The binder covered a mostly helical surface of a hemerythrin domain-containing protein, where acidic side chains lay beside a patch of valine, threonine, methionine, leucine and tyrosine. The binder was a 64-residue minibinder with two helices. All structures and binding changes here were predicted by computation, and none was observed in an experiment.

Target sequence: MPKSRSKAEGAIEMLKEDHAKVQKAFKEFEKMDREDTETLKQVVQTVCEELKVHTTLEEEIFYPAVREAIEDEDIMNEASVEHETAKMLMEQLENMGPDDPSYHATFTVLGEYVKHHVKEEEGEMFPQAKKTDLDFEDLGQRMRERKQELMGATQQQEA

Starting design: MEEDDDDDDDDELERLVEMAFRAFHREMRKLYKNGGPGAEEEIRRLAQALIRLLQALAMQRQQQ

Co-folded model of the target and the binder:
């Protein structure tokens, strides 16, 4: 019997929710006043932190399981390169100040790259993974627990 | 009158970005399949070049 049926979402549903949240943030970023550099910096830092948590869950839990289960090595290798490329962009943003003339453009490129990555995952990887015997509810539970550890470590430093 | 929701310029950048991503990933696949030692470093160099190109395109567009 499901414990709390409405909350037992599988790994793919969890990842799709993260994707939707991040893509909404990139769309809202495009509407922001470019001269409000403090707000821009806060949005960039928040999105980058969320992306780092998201990619950590994929790299530690989801991708290893899917790589073992599907025959498509090319799509898994492509996804890993896309993670590395996104990390390069996020590192550049962390080393920039919001007054850097490339700041807005670099975050825009990150947003377009994330949009492409999400399209490949949801359009190609996830359908293949769904055809396997993977236990997405178990993967989702492991990913939620790991996410709480990553977010809890950050919150313990707020006091 | 042709008034789409003002996304013609966004569509052009998105299209160019998509073309660039597809070309990059095609080269990456060749390197994964046929590359020996150093293939990952070459892929990293290609990713950095791609990032610089996309940044230049995005900056050019925001100055228009």
């Amino acid at each position: 019997m499901p414990k709390s049926r409405s909350k037992a979402e599988g790994a793919i549903e969890m990842l799709k929710e993260d994707h939707a949240k991040v893509q909404k943030a990139f769309k809202e970023f495009e509407k922001m006043d470019r001269e409000d550099t403090e707000t821009l910096k806060q949005v960039v830092q928040t999105v980058c932190e969320e992306l780092k948590v998201h990619t950590t869950l994929e790299e530690e839990i989801f991708y290893p399981a899917v790589r073992e289960a599907i025959e498509d090595e090319d799509i898994m290798n492509e996804a890993s390169v896309e993670h590395e490329t996104a990390k390069m962009l996020m590192e550049q943003l962390e080393n920039m100040g919001p007054d850097d003339p490339s700041y807005h453009a670099t975050f825009t490129v990150l947003g377009e790259y994330v949009k492409h990555h999400v399209k490949e995952e949801e359009g190609e990887m996830f359908p293949q993974a769904k055809k396997t015997d993977l236990d997405f509810e178990d993967l989702g539970q492991r990913m939620r627990e790991r996410k709480q550890e990553l977010m809890g470590a950050t919150q313990q430093q707020e006091a | 009158m042709e008034e789409d929701d003002d996304d013609d310029d966004d569509d052009e950048l998105e299209r160019l970005v998509e073309m660039a991503f597809r070309a990059f990933h095609r080269e990456m696949r060749k390197l994964y399949k046929n590359g020996g030692p150093g293939a990952e470093e070459e892929i990293r160099r290609l990713a950095q070049a791609l990032i610089r190109l996309l940044q230049a395109l995005a900056m050019q567009r925001q100055q228009q």

## Variant 1

Upon Tyr32Trp/Leu54Ile, the complex was predicted to form less readily, and the starting design was kept. Binder Tyr32 had rested against target Asn77 and Val81, and binder Leu54 against target Val109. The variant could not be placed reliably. The larger ring or the β-branched isoleucine may have fitted poorly, but their effects were inseparable.

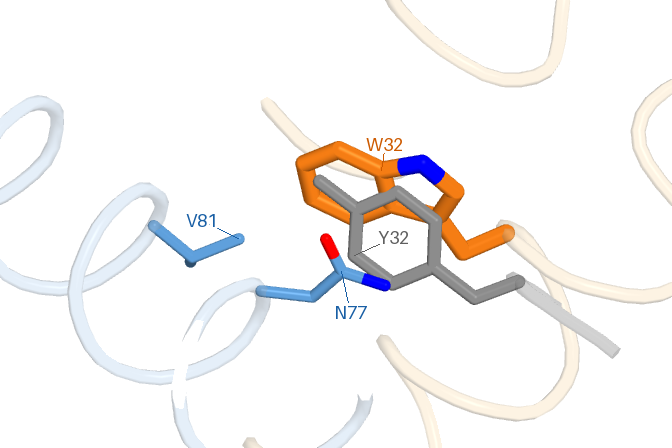
Tyr32Trp near target Asn77 and Val81, with the old side chain gray, the new one orange and target residues blue. These views use one predicted model apiece and draw its polar contacts as dashes; some don't hold up in repeat predictions, and the text doesn't count them.

## Variant 2

As a result of Gln55Arg/Gln62Asn, predicted affinity was lost, and both substitutions were dropped. On the binder's second helix, Gln55 had hydrogen-bonded to target Gln92 and Thr106, while Gln62 had touched target Arg34. No dependable pose emerged. Arginine may have been too long for those bonds, or asparagine too short to reach its partner.

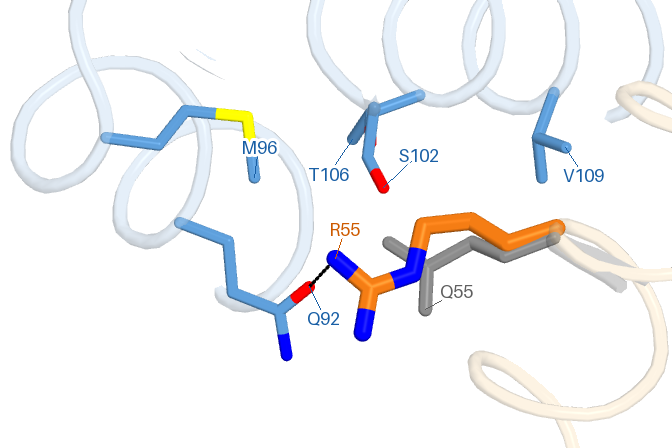
Gln55Arg near target Gln92, Met96 and Thr106.

## Variant 3

Tyr32Met/Gln55Tyr weakened predicted binding and was discarded. It removed the binder ring beside target Asn77 and Val81, along with the amide bonded to target Gln92 and Thr106. The new pose was uncertain. Both positions had now figured in two setbacks, suggesting that their original side chains mattered, though neither was changed alone.

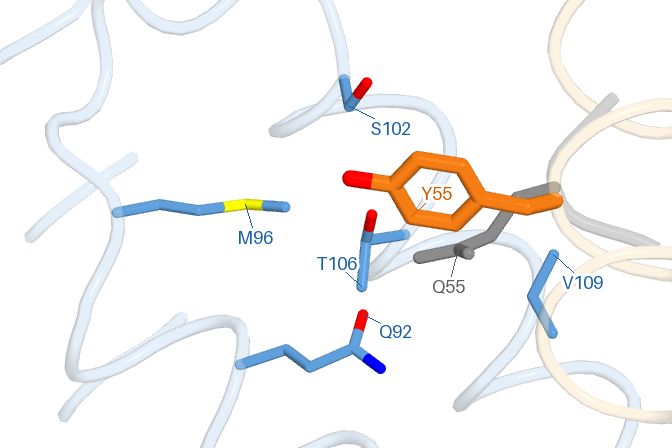
Gln55Tyr laid onto the earlier pose, near target Gln92 and Thr106.

## Variant 4

Phe21Tyr/Tyr32Gly left the binder's modelled hold looser than that of the best design so far, and was not kept. Binder Phe21 had lain against target Tyr113 and His116. With no trustworthy pose, the cause stayed open: the added hydroxyl may have been costly to bury, while glycine removed the ring at position 32 and could have loosened the first helix.

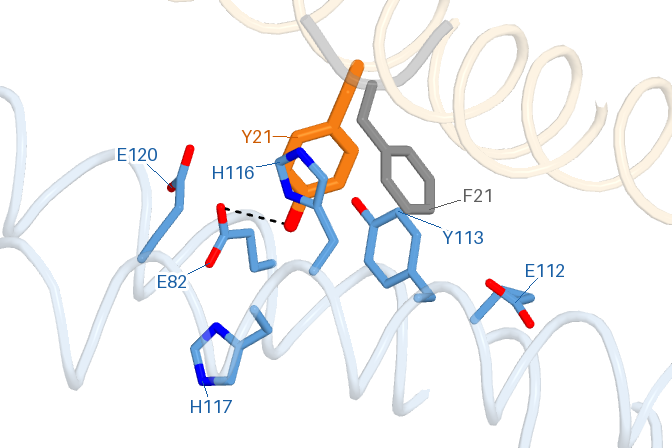
Phe21Tyr near target Glu112, Tyr113 and His116.

## Variant 5

Logged His25Lys/Ala47His. Predicted affinity for the target: maintained. Binder His25 had touched target Glu78 and hydrogen-bonded to Glu82, whereas lysine formed a salt bridge with target Glu120. Binder Ala47 had only grazed target Thr85 and Met88, whereas histidine met Val81, Thr85 and Tyr113, hydrogen-bonding to the last.

Elsewhere, binder Phe24 and Tyr32 lost target Val81, and binder Lys33 lost its salt bridge to target Asp74. Gains and losses apparently cancelled, and the pair was not adopted.

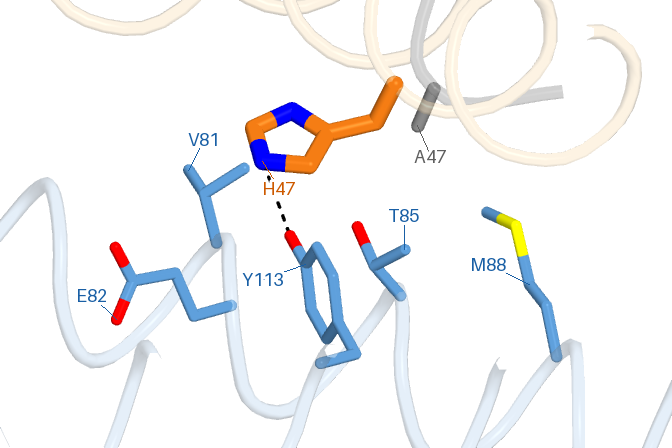
Ala47His near target Val81, Thr85, Met88 and Tyr113.

## Variant 6

In terms of predicted binding, Met28Asn/Lys33Ile made the binder inferior to the best design so far, which was retained. Binder Met28 had leaned on target Glu78 and Val81, and binder Lys33 had paired with target Asp74. The variant's placement was unreliable. A polar amide beside valine and the loss of a positive charge were both plausible costs.

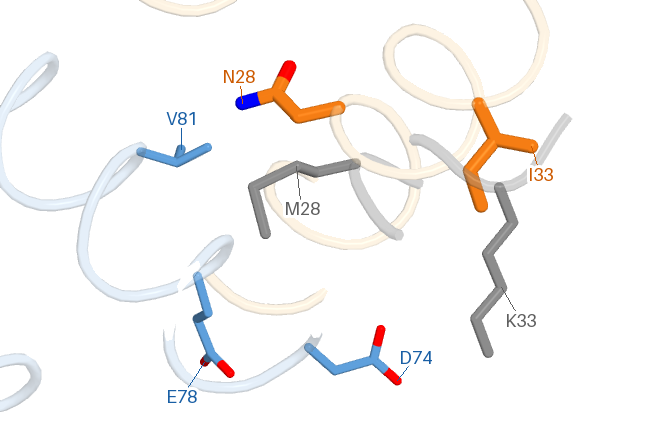
Met28Asn/Lys33Ile near target Asp74, Glu78 and Val81.

## Variant 7

Upon Asp4Glu/Asp6Arg, the complex was computed to form about as readily, and neither substitution was kept. Both sat in the binder's acidic N-terminal stretch, without lasting target contact before or after. The salt bridge from binder Lys33 to target Asp74 disappeared at no evident cost.

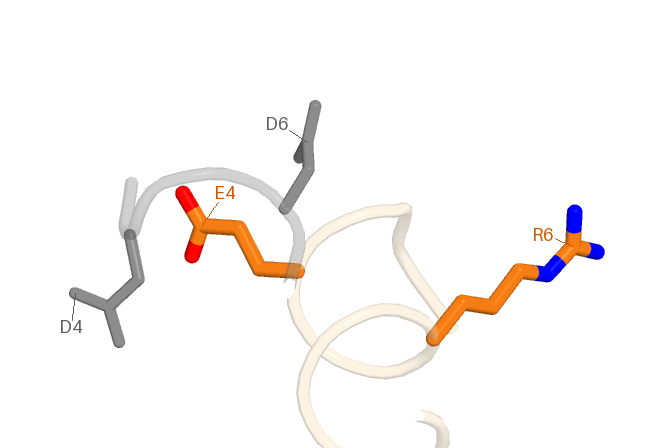
Asp4Glu/Asp6Arg with the old binder laid onto the new pose and no target residue close enough to draw.

## Variant 8

As a result of His25Met/Arg44Val, modelled affinity fell, and the pair was set aside. Methionine could not reproduce the hydrogen bond from binder His25 to target Glu82, and binder Arg44 had lain along target Met88. No reliable pose was found. Since His25 had been replaced before without net loss, suspicion leaned toward valine, which is short and a poor helix former.

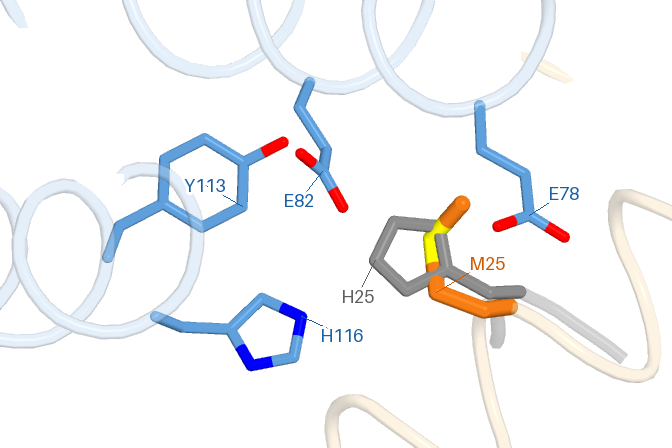
His25Met near target Glu78, Glu82, Tyr113 and His116.

## Variant 9

His25Gly/Lys33Arg left predicted binding essentially unchanged and was not carried forward. Binder Gly25 scarcely reached target Glu78 and had no bond to Glu82. Binder Arg33 kept the salt bridge with target Asp74 and also pressed against it. Either the histidine contributed little, or arginine made up for its absence.

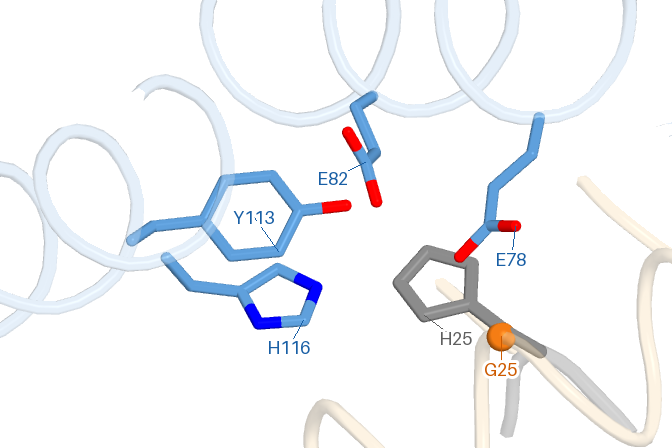
His25Gly near target Glu78 and Glu82.

## Variant 10

Arg44Lys/Ile51Ala loosened the binder's predicted hold and was rejected. Binder Ile51 had nestled among target Thr85, Met88 and Leu89, with binder Arg44 also touching Met88. The new contacts could not be determined. Alanine probably left a gap in this largely nonpolar patch, although the milder change to lysine may have contributed.

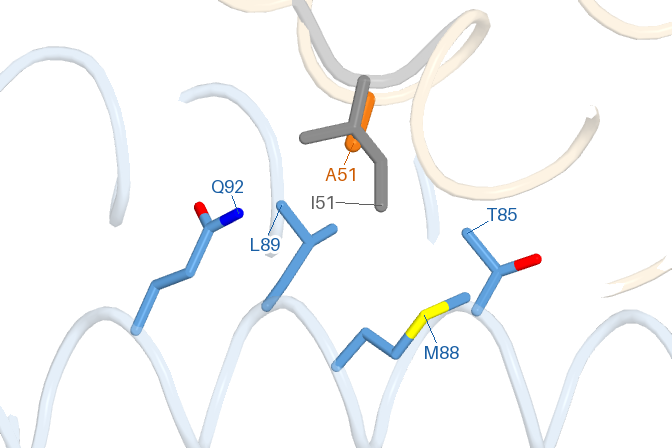
Ile51Ala near target Thr85, Met88 and Leu89.

## Variant 11

Logged Ala58Val/Met59Ile. Computed affinity for the target: improved. This became the best design so far. Binder Ala58 had touched target Ala105, and valine reached Thr108 as well. Binder Ile59 kept target Ala105 but gave up methionine's contacts with Pro101 and Ser102. Binder Arg29 also gained contact with target Asp74, and binder Ala47 with target Thr85. Compact branched side chains may have seated the helix more snugly over the small target alanine.

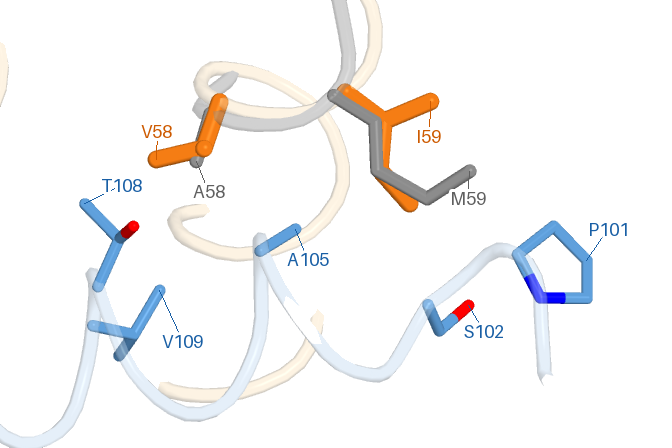
Ala58Val/Met59Ile near target Pro101, Ser102, Ala105 and Thr108.

## Variant 12

For binding the target, Phe21Leu/Ile51Val was predicted to be inferior to the best design so far, and was dropped. Binder Leu21 still met target Tyr113 and His116 but lost Glu112. Binder Val51 retained target Leu89 while losing Thr85 and Met88. Both smaller side chains seemed to cover too little surface, and a new contact between binder Gln48 and target Met88 did not compensate.

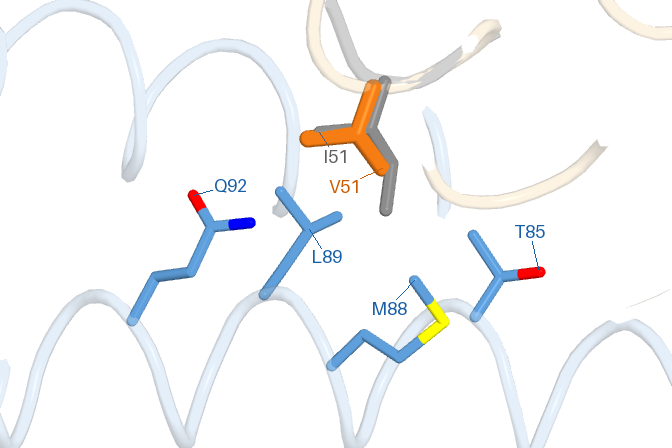
Ile51Val near target Thr85, Met88 and Leu89.

## Variant 13

Upon Arg29Lys/Arg44Trp/Val58Met, the complex was predicted to form far less readily, and all three were discarded. Binder Arg29 had touched target Asp74 and formed a salt bridge with Glu78. Binder Arg44 had met target Met88, and binder Val58 had fitted against target Ala105 and Thr108. No credible pose remained. Tryptophan or methionine may have crowded the interface, or lysine may have paired less well with the acids.

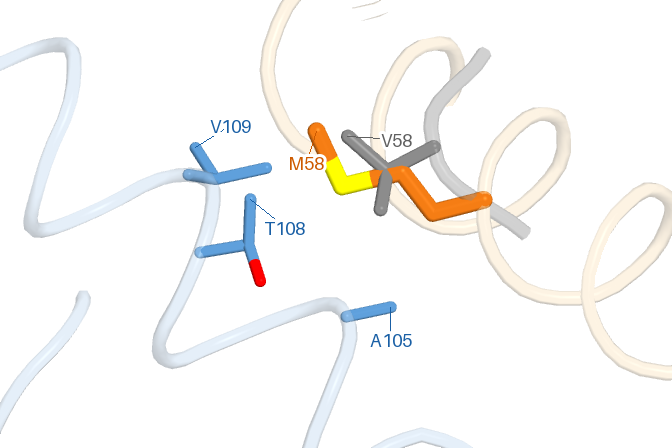
Val58Met near target Ala105, Thr108 and Val109.

## Variant 14

As a result of Met28Val/Lys33Arg/Gln62Glu, predicted affinity was gained, and all three were carried forward. Binder Val28 preserved the contact with target Val81, and binder Arg33 the salt bridge with target Asp74. Binder Glu62 kept glutamine's contact with target Arg34 and hydrogen bond to His104, adding a salt bridge to Arg34 and contact with Ala105.

Binder Arg29 also gained a salt bridge to target Asp74, while binder Phe21 lost target Glu112. Better charge pairing at both ends of the site was a likely explanation, though no substitution was isolated.

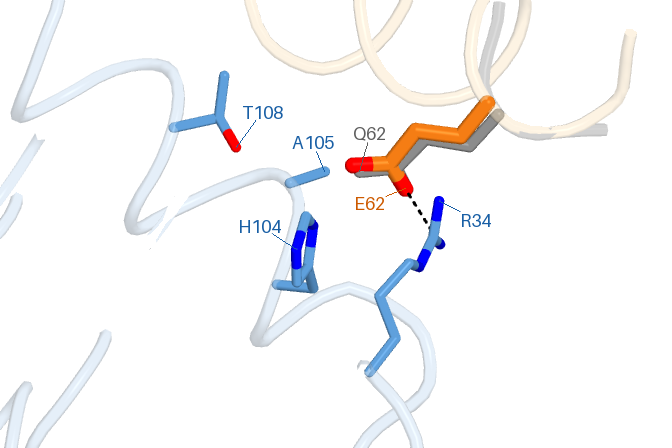
Gln62Glu near target Arg34, His104 and Ala105.

## Variant 15

Glu14Asn/Ile51Thr/Ile59Trp weakened modelled binding and was not kept. Binder Glu14 had sat near the like charge of target Glu112 but paired with Lys115, and asparagine made no stable contact. Binder Thr51 kept target Leu89 and hydrogen-bonded to Tyr113, yet lost Thr85 and Met88. Binder Trp59 only brushed target Pro101 and Ala105.

Binder Arg44 and Ala47 also came away from target Met88. Thinner packing there probably outweighed the gains, which included a hydrogen bond from binder His25 to target His116.

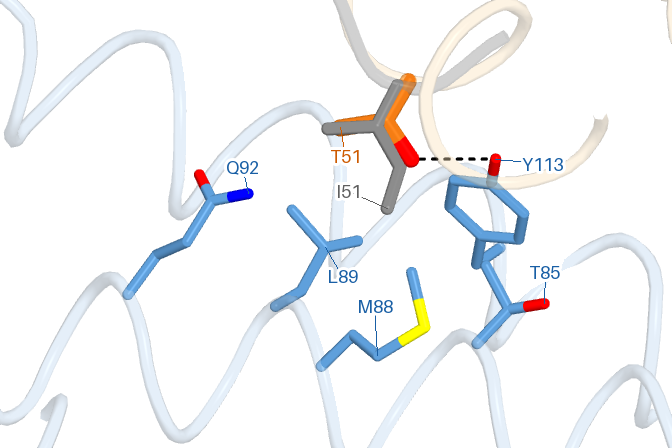
Ile51Thr near target Thr85, Met88, Leu89 and Tyr113.

## Variant 16

Ala47Gln/Leu54Ala left the predicted hold tighter, and the variant became the best design so far. Binder Ala47 had by then touched target Thr85 and Met88, and glutamine hydrogen-bonded to the threonine while staying against the methionine. Binder Ala54 still reached target Val109 despite its smaller size.

New hydrogen bonds joined binder Glu18 to target His116 and binder His25 to target Tyr113. Binder Phe21 regained target Glu112, while binder Arg44 left target Met88. The amide may have helped directly, or the smaller residue at 54 may have let the helices settle differently.

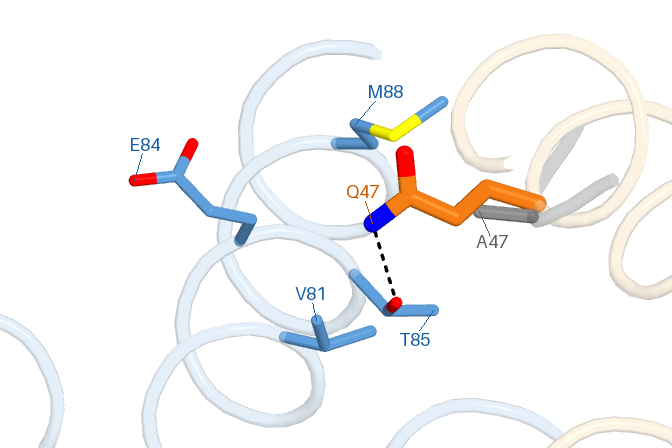
Ala47Gln near target Thr85 and Met88.

## Variant 17

Logged Asp7Ala/Glu14Leu. Expected affinity for the target: improved. Both were kept. Binder position 7 had no persistent target contact in either form. Binder Glu14 had lain against target Glu112, acid beside acid, and leucine kept that contact without the charge, which plausibly relieved repulsion. Binder Glu62 gained a hydrogen bond to the backbone of target Ala105, and binder Glu18 lost its bond to target His116.

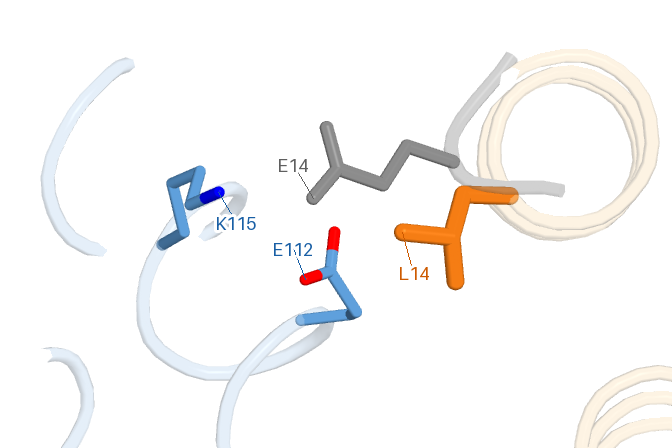
Glu14Leu near target Glu112 and Lys115.

## Variant 18

In terms of predicted binding, Asp5Glu/Gln48Glu put the binder on par with the best design so far, and was not adopted. Binder position 5 made no steady contact, and position 48 only skimmed target Met88 as either amide or acid. Binder Arg44 returned to that methionine without apparent benefit.

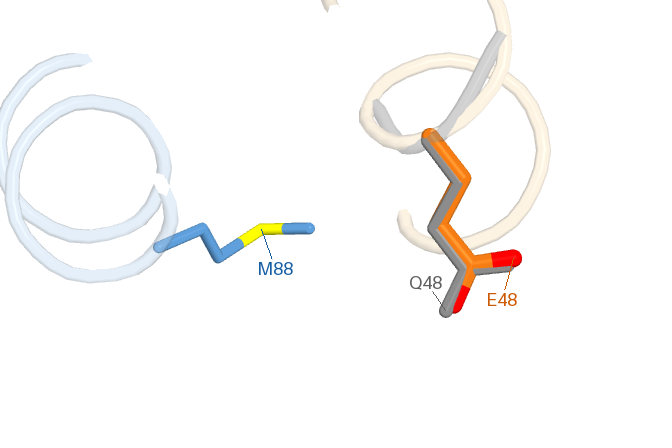
Gln48Glu near target Met88.

## Variant 19

Upon Met1Leu/Ala23Arg/Glu42Arg, the modelled complex formed about as readily, and the best design so far stood. These binder positions, at the N-terminus and on the first and second helices, did not engage the target consistently before or after. That probably explained why the sizeable shift in charge mattered so little.

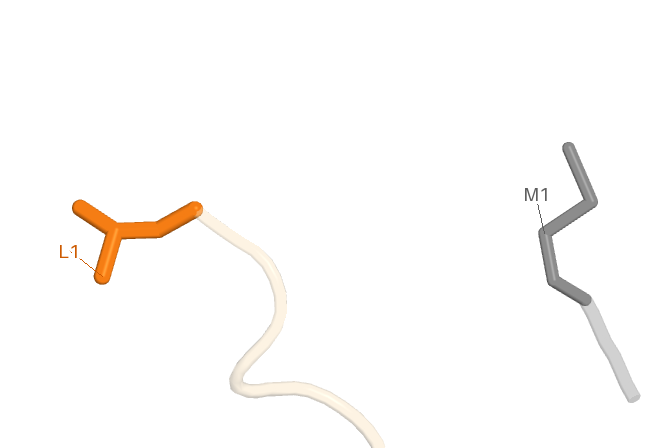
Met1Leu with the old binder laid onto the new pose and no target residue close enough to draw.

## Final design

The overall best was variant 17, which carried Asp7Ala/Glu14Leu/Met28Val/Lys33Arg/Ala47Gln/Leu54Ala/Ala58Val/Met59Ile/Gln62Glu. It was predicted to bind far better than the starting design, and its interface was modelled with confidence.

Final sequence: MEEDDDADDDDELLRLVEMAFRAFHREVRKLYRNGGPGAEEEIRRLQQALIRLAQALVIQREQQ

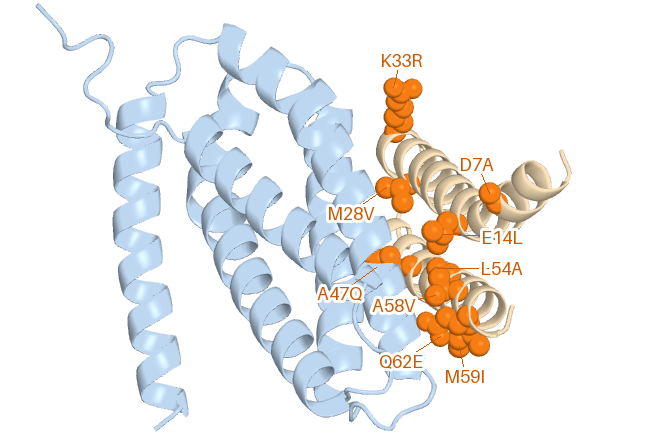
The whole final complex, with the target pale blue, the binder pale orange and side chains that differ from the start as orange spheres.

## What the predictions favored

The predictions favored a largely nonpolar center. On the binder's first helix, Phe21 covered target Glu112, Tyr113 and His116, while binder Phe24, Val28 and Tyr32 gathered around target Val81. On the second, Ile51 spanned target Thr85, Met88 and Leu89, and the compact binder residues Ala54, Val58 and Ile59 suited the patch of target Ala105, Thr108 and Val109. Binder glutamines supplied hydrogen bonds, from position 47 to target Thr85 and from 55 to target Gln92 and Thr106.

At the edges, the predictions favored complementary charge: binder arginines at 29 and 33 by the acidic patch of target Asp74 and Glu78, binder Glu62 against target Arg34, and binder Glu18 against target Lys119. Beside target Glu112, the preferred design had leucine at position 14 in place of an acid.

The changes to avoid were those found in variants with weaker predicted binding: shrinking binder Ile51, replacing Phe21, Tyr32 or Gln55, or putting longer or bulkier side chains than valine and isoleucine at 58 and 59. Every variant replacing binder Arg44 also fared worse, although the final contacts did not explain why. Variants confined to positions off the interface made little difference. Because substitutions always came in groups, each single-position preference remained an inference.